Designing a minibinder against FucIase

The starting design is a 66-residue minibinder that lays two helices against a largely helical surface of its target, FucIase from Actinomycetes. Every structure and binding effect described here comes from computation, not from measurement.

Target sequence: MARIGVSSISDGRDFVARDLVGHIDDATTALAEALRKEGHEVIVAPEIVWTNELATSQARWLADRRPDLTIFNYAVWAFPHFTMLAAEATPGPLLLMANIDPAQPGMVGMLAGGGGLDQIGRVHSRAWGDIEDPAVRGRVLT

Starting design: SREELEEAFYYINADYKGLVGMLKFMEENKDDPYIKKIRKKFLPELKEDLKDVKKIRKKLIKLLEQ

Predicted starting complex, target first:
């Protein structure tokens, strides 16, 4: 039983705002609902991160609400500097999570963000896969 | 301005580190079934992205040296 913050990290290009918002929202909802079914309180940052300002503001919004764990969710490619900016504003435990989707490279965005965090020594965990898979859910919560 | 160049360099350098770290992770975990799948699909594009980011980074370094 934990309070979990979720922020969706995205691509900074205009076509994401036009074409992929629904996909990103669906992935975020699936993650939040799966964790809520496990009995956790899930707080979703109100805006998808697609600018430098949003990376900082959404992470601060979550941090102000004192989550036990913060998850950055990746349903699409995400500029690595968005992950690094959001992490700077995230003081506690951090998990980078990607859904598997062969059409949209969320995993690649997650690994690029995580690669940047590794290069500066920012401790975090990573999980990828179908959130409906119990093994994946177990990875998220450890 | 000098401040604008330094800010641009900060973000491109973060992206550079991200791509370098990702490619390192993919190589270190190349036997993982899902990493194999992702590498097969995206590795050429990611290497091209790294080339592009390296070029921009190099240009910014030269401008900052003036």
């Amino acid at each position: 039983m934990a309070r979990i913050g979720v922020s969706s990290i995205s691509d900074g290009r205009d076509f994401v705002a036009r074409d992929l918002v629904g996909h990103i929202d669906d992935a975020t909802t699936a993650l939040a609902e799966a964790l809520r079914k496990e009995g956790h309180e899930v707080i979703v940052a109100p805006e998808i991160v697609w600018t430098n300002e949003l990376a900082t503001s959404q992470a601060r919004w979550l941090a102000d609400r004192r989550p036990d764990l913060t998850i950055f969710n990746y349903a699409v490619w995400a500029f690595p500097h968005f992950t690094m900016l959001a992490a700077e504003a995230t003081p506690g435990p951090l998990l980078l999570m990607a859904n598997i989707d062969p059409a949209q490279p969320g995993m690649v965005g997650m690994l690029a963000g995580g690669g940047g965090l590794d290069q500066i020594g920012r401790v975090h965990s990573r999980a990828w896969g179908d959130i409906e898979d119990p093994a994946v859910r177990g990875r998220v919560l450890t | 301005s000098r401040e604008e160049l330094e800010e641009a360099f900060y973000y491109i350098n973060a992206d550079y580190k991200g791509l370098v770290g990702m490619l390192k992770f993919m190589e270190e975990n190349k036997d993982d079934p899902y990493i194999k799948k992702i590498r097969k699909k995206f590795l050429p594009e990611l290497k091209e992205d790294l080339k592009d980011v390296k070029k921009i980074r190099k240009k910014l370094i030269k401008l900052l040296e003036q």

On the binder's first helix, Y10, Y11, A14 and D15 meet the target around H81, while M22, F25 and M26 gather around the target's L111. On the second helix, Y34, I38, F42 and L46 cover a nonpolar patch that includes the target's M107 and V108. Each trial makes one or more replacements in the parent, meaning the best binder design so far.

1. What does G18R do in the first helix? It makes the design far less likely to bind, by the model. G18 lies close to the target's P80, L111, A112, G115 and G116, and with arginine there the binder cannot be placed reliably. Glycine has no side chain, so this close approach probably leaves no room for a long, charged one.

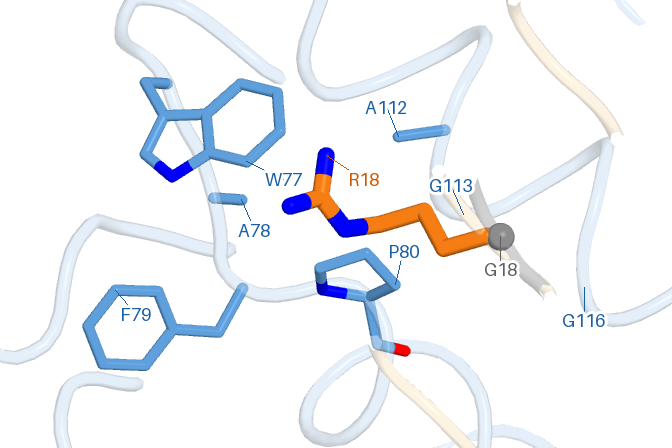
G18R is laid onto the parent's pose near the target's P80, A112 and G116, with the old residue gray, the new one orange and target residues blue. Throughout, dashed lines are the polar contacts of just the one model drawn; the text goes by what most predictions agree on, which may be fewer bonds.

2. How does M22N, one turn further along, fare? The modelled interaction gets weaker. M22 rests against the target's V108, L111 and A112, and the variant has no dependable pose. Asparagine is shorter and polar, and likely a poor partner for these nonpolar side chains.

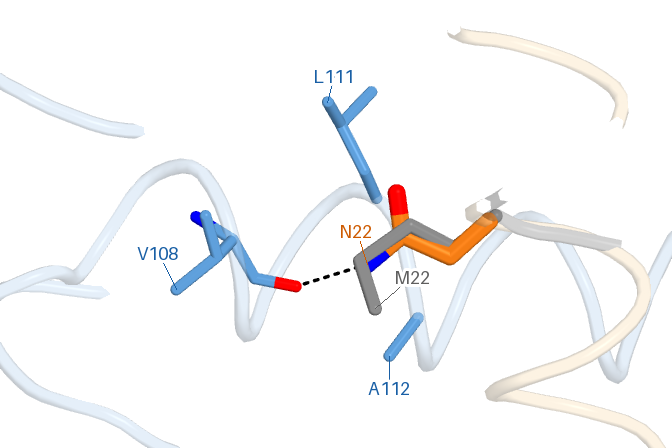
M22N is shown with the target's V108, L111 and A112.

3. What follows from A14V in the first helix? Binding becomes less likely, by the model. A14 sits against the target's H81 and M84, but where valine would sit is uncertain. Valine branches right beside the backbone and favors helices less than alanine does, and either property could be responsible.

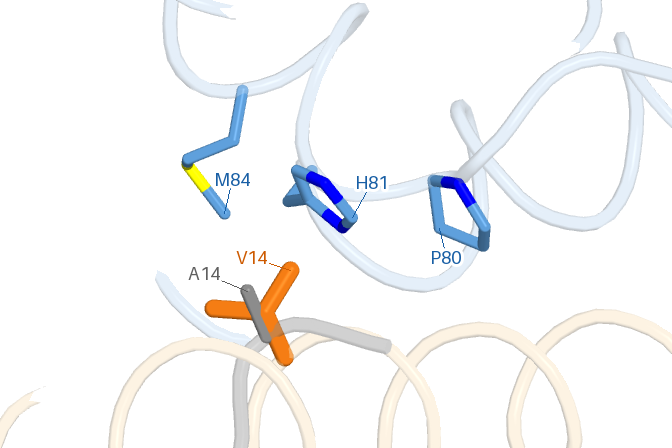
A14V appears beside the target's P80, H81 and M84.

4. What happens when D15L and F25T are combined in the first helix? The modelled interaction weakens. D15 touches the target's P80 and hydrogen-bonds to the backbone and side chain of H81, while F25 lies against the target's L111, R126 and W128. The variant's placement is unclear. Leucine's side chain cannot form those bonds and threonine offers less surface than a ring, so either may contribute.

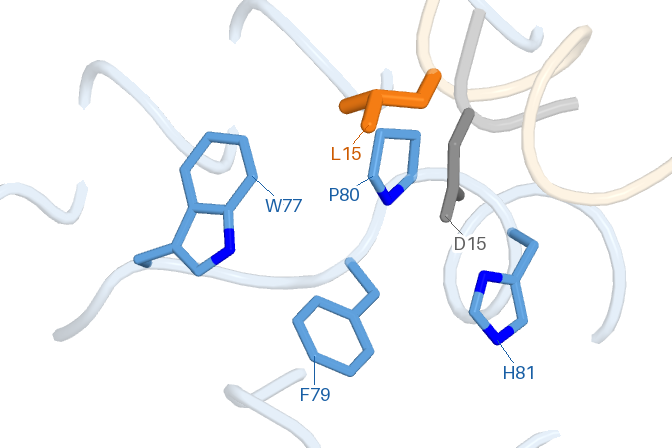
D15L is shown near the target's W77, F79, P80 and H81.

5. Does L19V in the first helix change anything? The design is about as likely to bind as the parent, by the model. L19 only grazes the target's W77, and valine makes no lasting contact, which suggests a peripheral position. The binder's L46 also loses touch with the target's V108, at no evident cost. The parent stays.

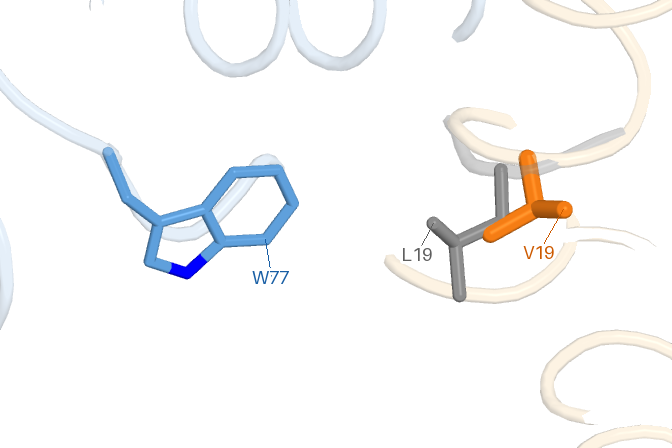
L19V appears with the target's W77.

6. How do K17L and L19K, both in the first helix, compare with the parent? The modelled interaction is essentially unchanged, and neither is kept. Leucine at 17 meets the target's Q119 as lysine did, while lysine at 19 gives up a faint contact with the target's W77. Elsewhere, A14 leaves the target's M84 and D15 loses its hydrogen bonds to the target's H81. The contacts do not explain why these losses cost so little.

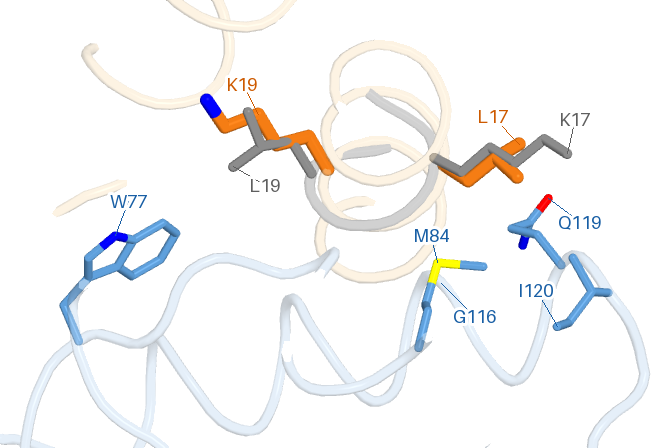
K17L and L19K are shown with target residues including W77, Q119 and I120.

7. What comes of Y34H with I35E in the second helix? The modelled interaction gets much weaker. Y34 nestles against the target's I100, M107 and W128, and I35 brushes the target's M107 and L111. No trustworthy pose emerges for the variant. A smaller, more polar ring and a new negative charge both seem ill suited to this nonpolar patch, though their effects cannot be separated.

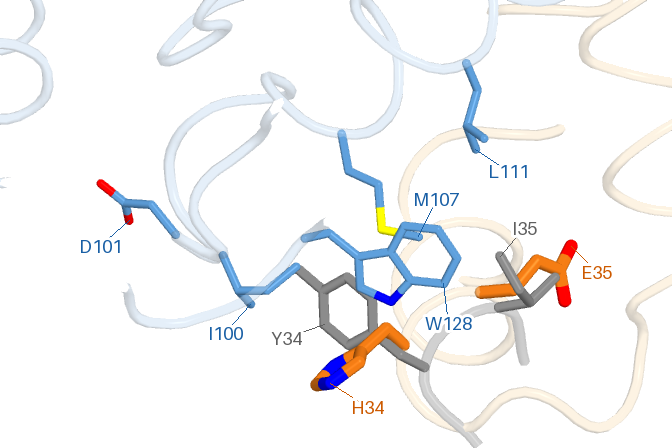
Y34H and I35E appear near the target's I100, M107, L111 and W128.

8. What is the effect of G21Q in the first helix? By the model, the design is less likely to bind. G21 skims the target's G115 and Q119, and glutamine leaves the binder's position in doubt. The helices may pass too closely here to admit a side chain of that size.

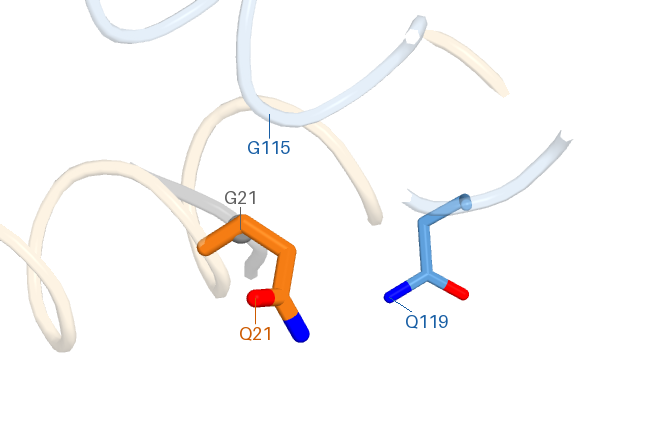
G21Q is shown beside the target's G115 and Q119.

9. How does the design respond to G18T and L46V, one in each helix? It becomes far less likely to bind, by the model. In the parent, G18 approaches the target's A112, G115 and G116, and L46 leans on the target's V108; the variant's contacts cannot be assigned. Crowding at position 18 would agree with trial 1, but L46V may share the blame.

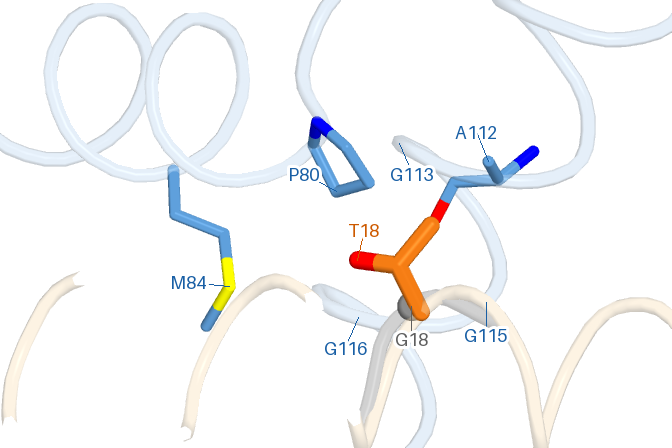
G18T is laid onto the parent's pose near the target's P80, M84, A112, G115 and G116.

10. What does F42L do in the second helix? The modelled interaction holds about level, so the parent stays. The ring of F42 covers the target's P105 and V108, whereas leucine only just reaches V108. A smaller nonpolar residue appears to be tolerated despite the reduced contact.

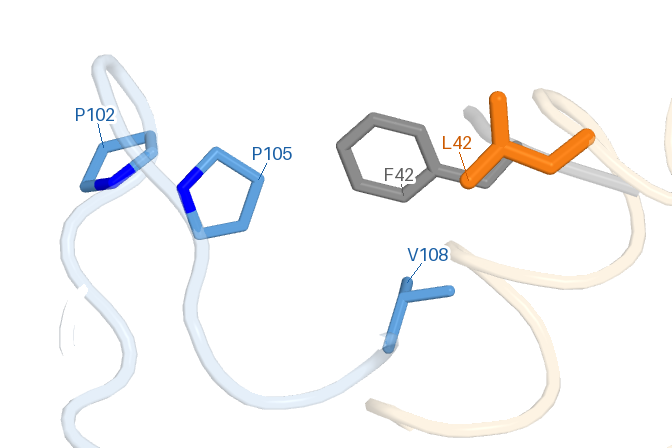
F42L appears with the target's P102, P105 and V108.

11. Where do Y11L and M22R in the first helix lead? They give a much weaker modelled interaction. Y11 lies against the target's N52, H81 and L85, and M22 against its V108, L111 and A112, but the variant has no reliable placement. Burying a charge at 22 is a plausible cause, in line with trial 2, although losing the tyrosine ring may matter too.

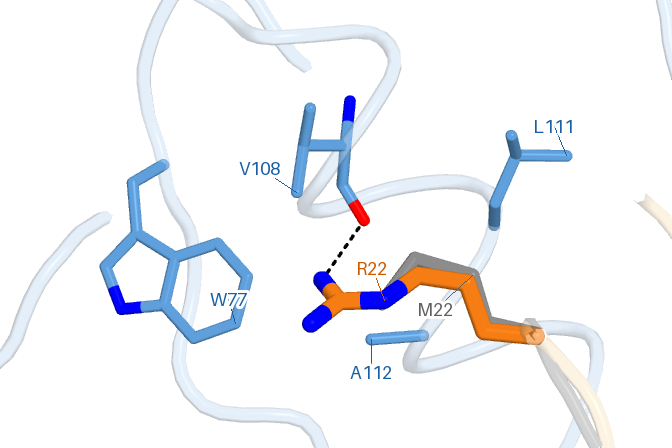
M22R is shown among the target's W77, V108, L111 and A112.

12. What about D15N in the first helix with I35F in the second? This pair is less likely to bind, by the model. Asparagine keeps roughly the shape of D15 but alters the charged group that hydrogen-bonds to the target's H81. Phenylalanine adds bulk where I35 lightly meets the target's M107 and L111. The new pose is uncertain, and either replacement could account for the result.

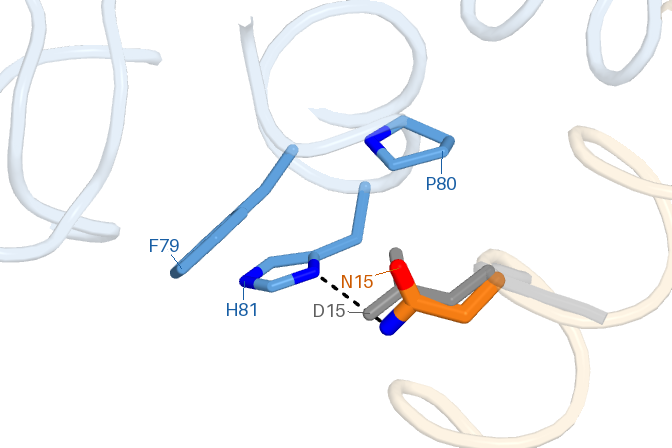
D15N appears beside the target's F79, P80 and H81.

13. How does M22L in the first helix turn out? The modelled interaction stays much the same, and methionine is retained. Leucine keeps the contacts with the target's L111 and A112, though not with V108. Alongside the asparagine and arginine variants, this suggests that nonpolar character matters more here than exact shape.

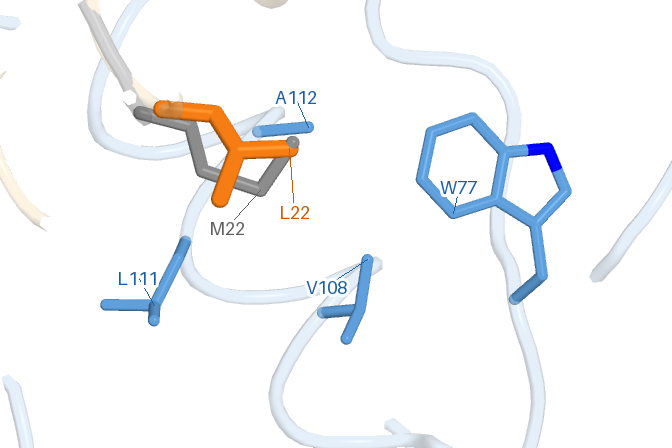
M22L is shown with the target's W77, V108, L111 and A112.

14. What is the result of F42Y in the second helix? The modelled interaction gets stronger, and this design becomes the parent. Tyrosine lies on the target's P105 and V108 just as phenylalanine did. Aromatic rings often sit well against proline, but the added hydroxyl shows no hydrogen bond to the target, so the contacts leave the gain unexplained.

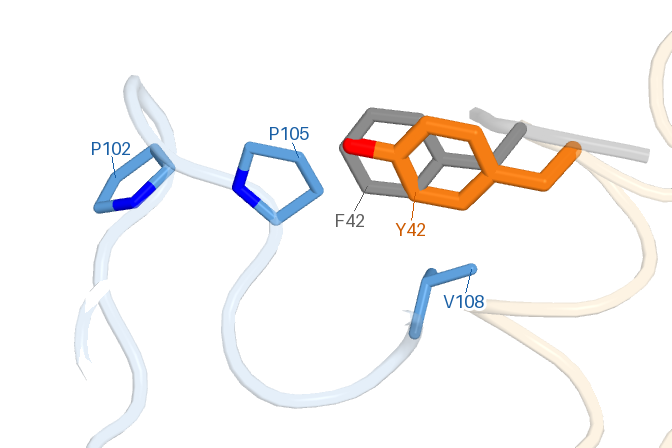
F42Y appears near the target's P102, P105 and V108.

15. What happens with A14M in the first helix? The design is far more likely to bind, by the model, and A14M is carried forward with F42Y. Methionine keeps alanine's contacts with the target's H81 and M84 and extends to L85, while the binder's I38 gains contact with the target's V108. A flexible, unbranched chain probably reaches nonpolar surface that the short, branched valine of trial 3 could not.

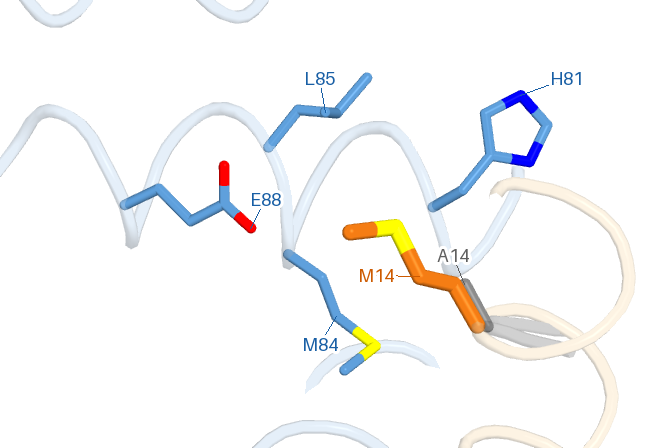
A14M is shown with the target's H81, M84, L85 and E88.

16. How does Y11R in the first helix fare? The modelled interaction gets weaker, so tyrosine stays. Y11 spans the target's N52, H81 and L85, whereas arginine retains only H81. The binder's Y10 also loses its hydrogen bond to the target's E88, and M14 parts from the target's L85. The ring may both cover this surface and help seat its neighbors.

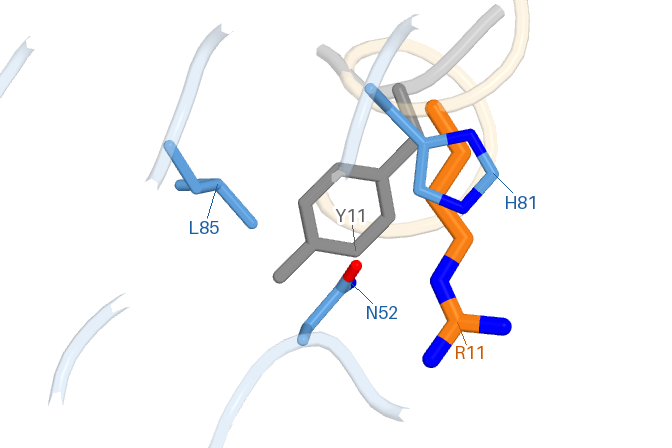
Y11R appears beside the target's N52, H81 and L85.

17. What do Y10K in the first helix and D49M in the second do together? They make binding more likely, by the model, and both enter the parent. Y10 rests on the target's L85 and hydrogen-bonds to its E88, while lysine merely brushes L85. D49 has no persistent contact, but methionine settles against the target's W77. That new nonpolar contact may outweigh what is lost at 10, although neither replacement is tested alone.

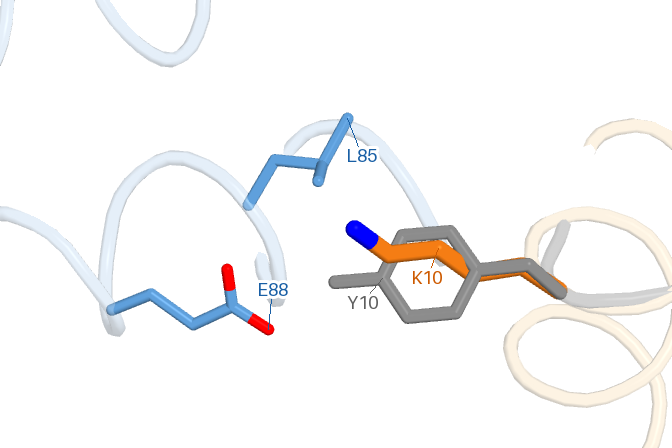
Y10K is shown with the target's L85 and E88.

18. Does M26I in the first helix make a difference? The modelled interaction remains about the same, and the replacement is not kept. In this parent M26 only grazes the target's L111, and isoleucine does likewise. Exchanging nonpolar side chains at so light a contact seems to matter little.

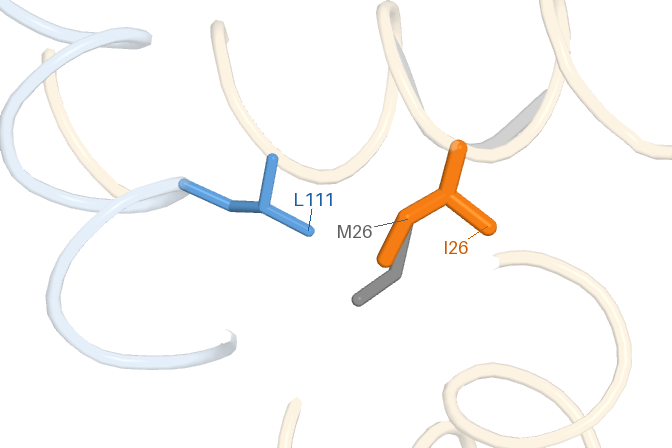
M26I appears next to the target's L111.

The best design overall comes from trial 17 and carries Y10K, A14M, F42Y and D49M. By the model, it is far more likely to bind than the starting design, and its interface is predicted with confidence.

Final design: SREELEEAFKYINMDYKGLVGMLKFMEENKDDPYIKKIRKKYLPELKEMLKDVKKIRKKLIKLLEQ

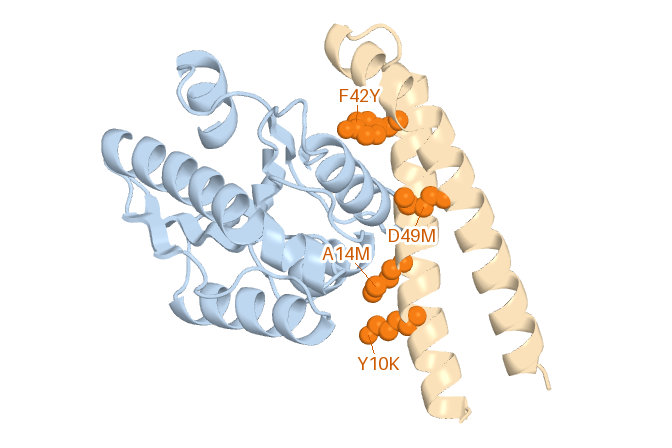
The final complex is shown with the target pale blue, the binder pale orange and the side chains that differ from the start as orange spheres.

On the binder's first helix, the predictions favor tyrosine at 11 and a long, flexible nonpolar residue such as methionine at 14, together covering the target's H81, M84 and L85. Aspartate at 15 supplies hydrogen bonds to the target's H81, though its own contribution is never isolated. Glycine is favored at 18 and 21, where the binder passes close to the target's G115. Position 22 suits methionine or leucine against the target's L111 and A112, with the binder's F25 ring alongside.

On the second helix, the predictions favor aromatic and nonpolar side chains: Y34 and I38 over the target's M107, tyrosine at 42 on its P105 and V108, and methionine at 49 against its W77, the last tested only together with lysine at 10. Binder positions 17, 19 and 26 appear tolerant of the replacements tried. The predictions argue against added bulk at the two glycines, valine at 14, arginine at 11, and polar or charged replacements facing the target's nonpolar surface from M107 to A112.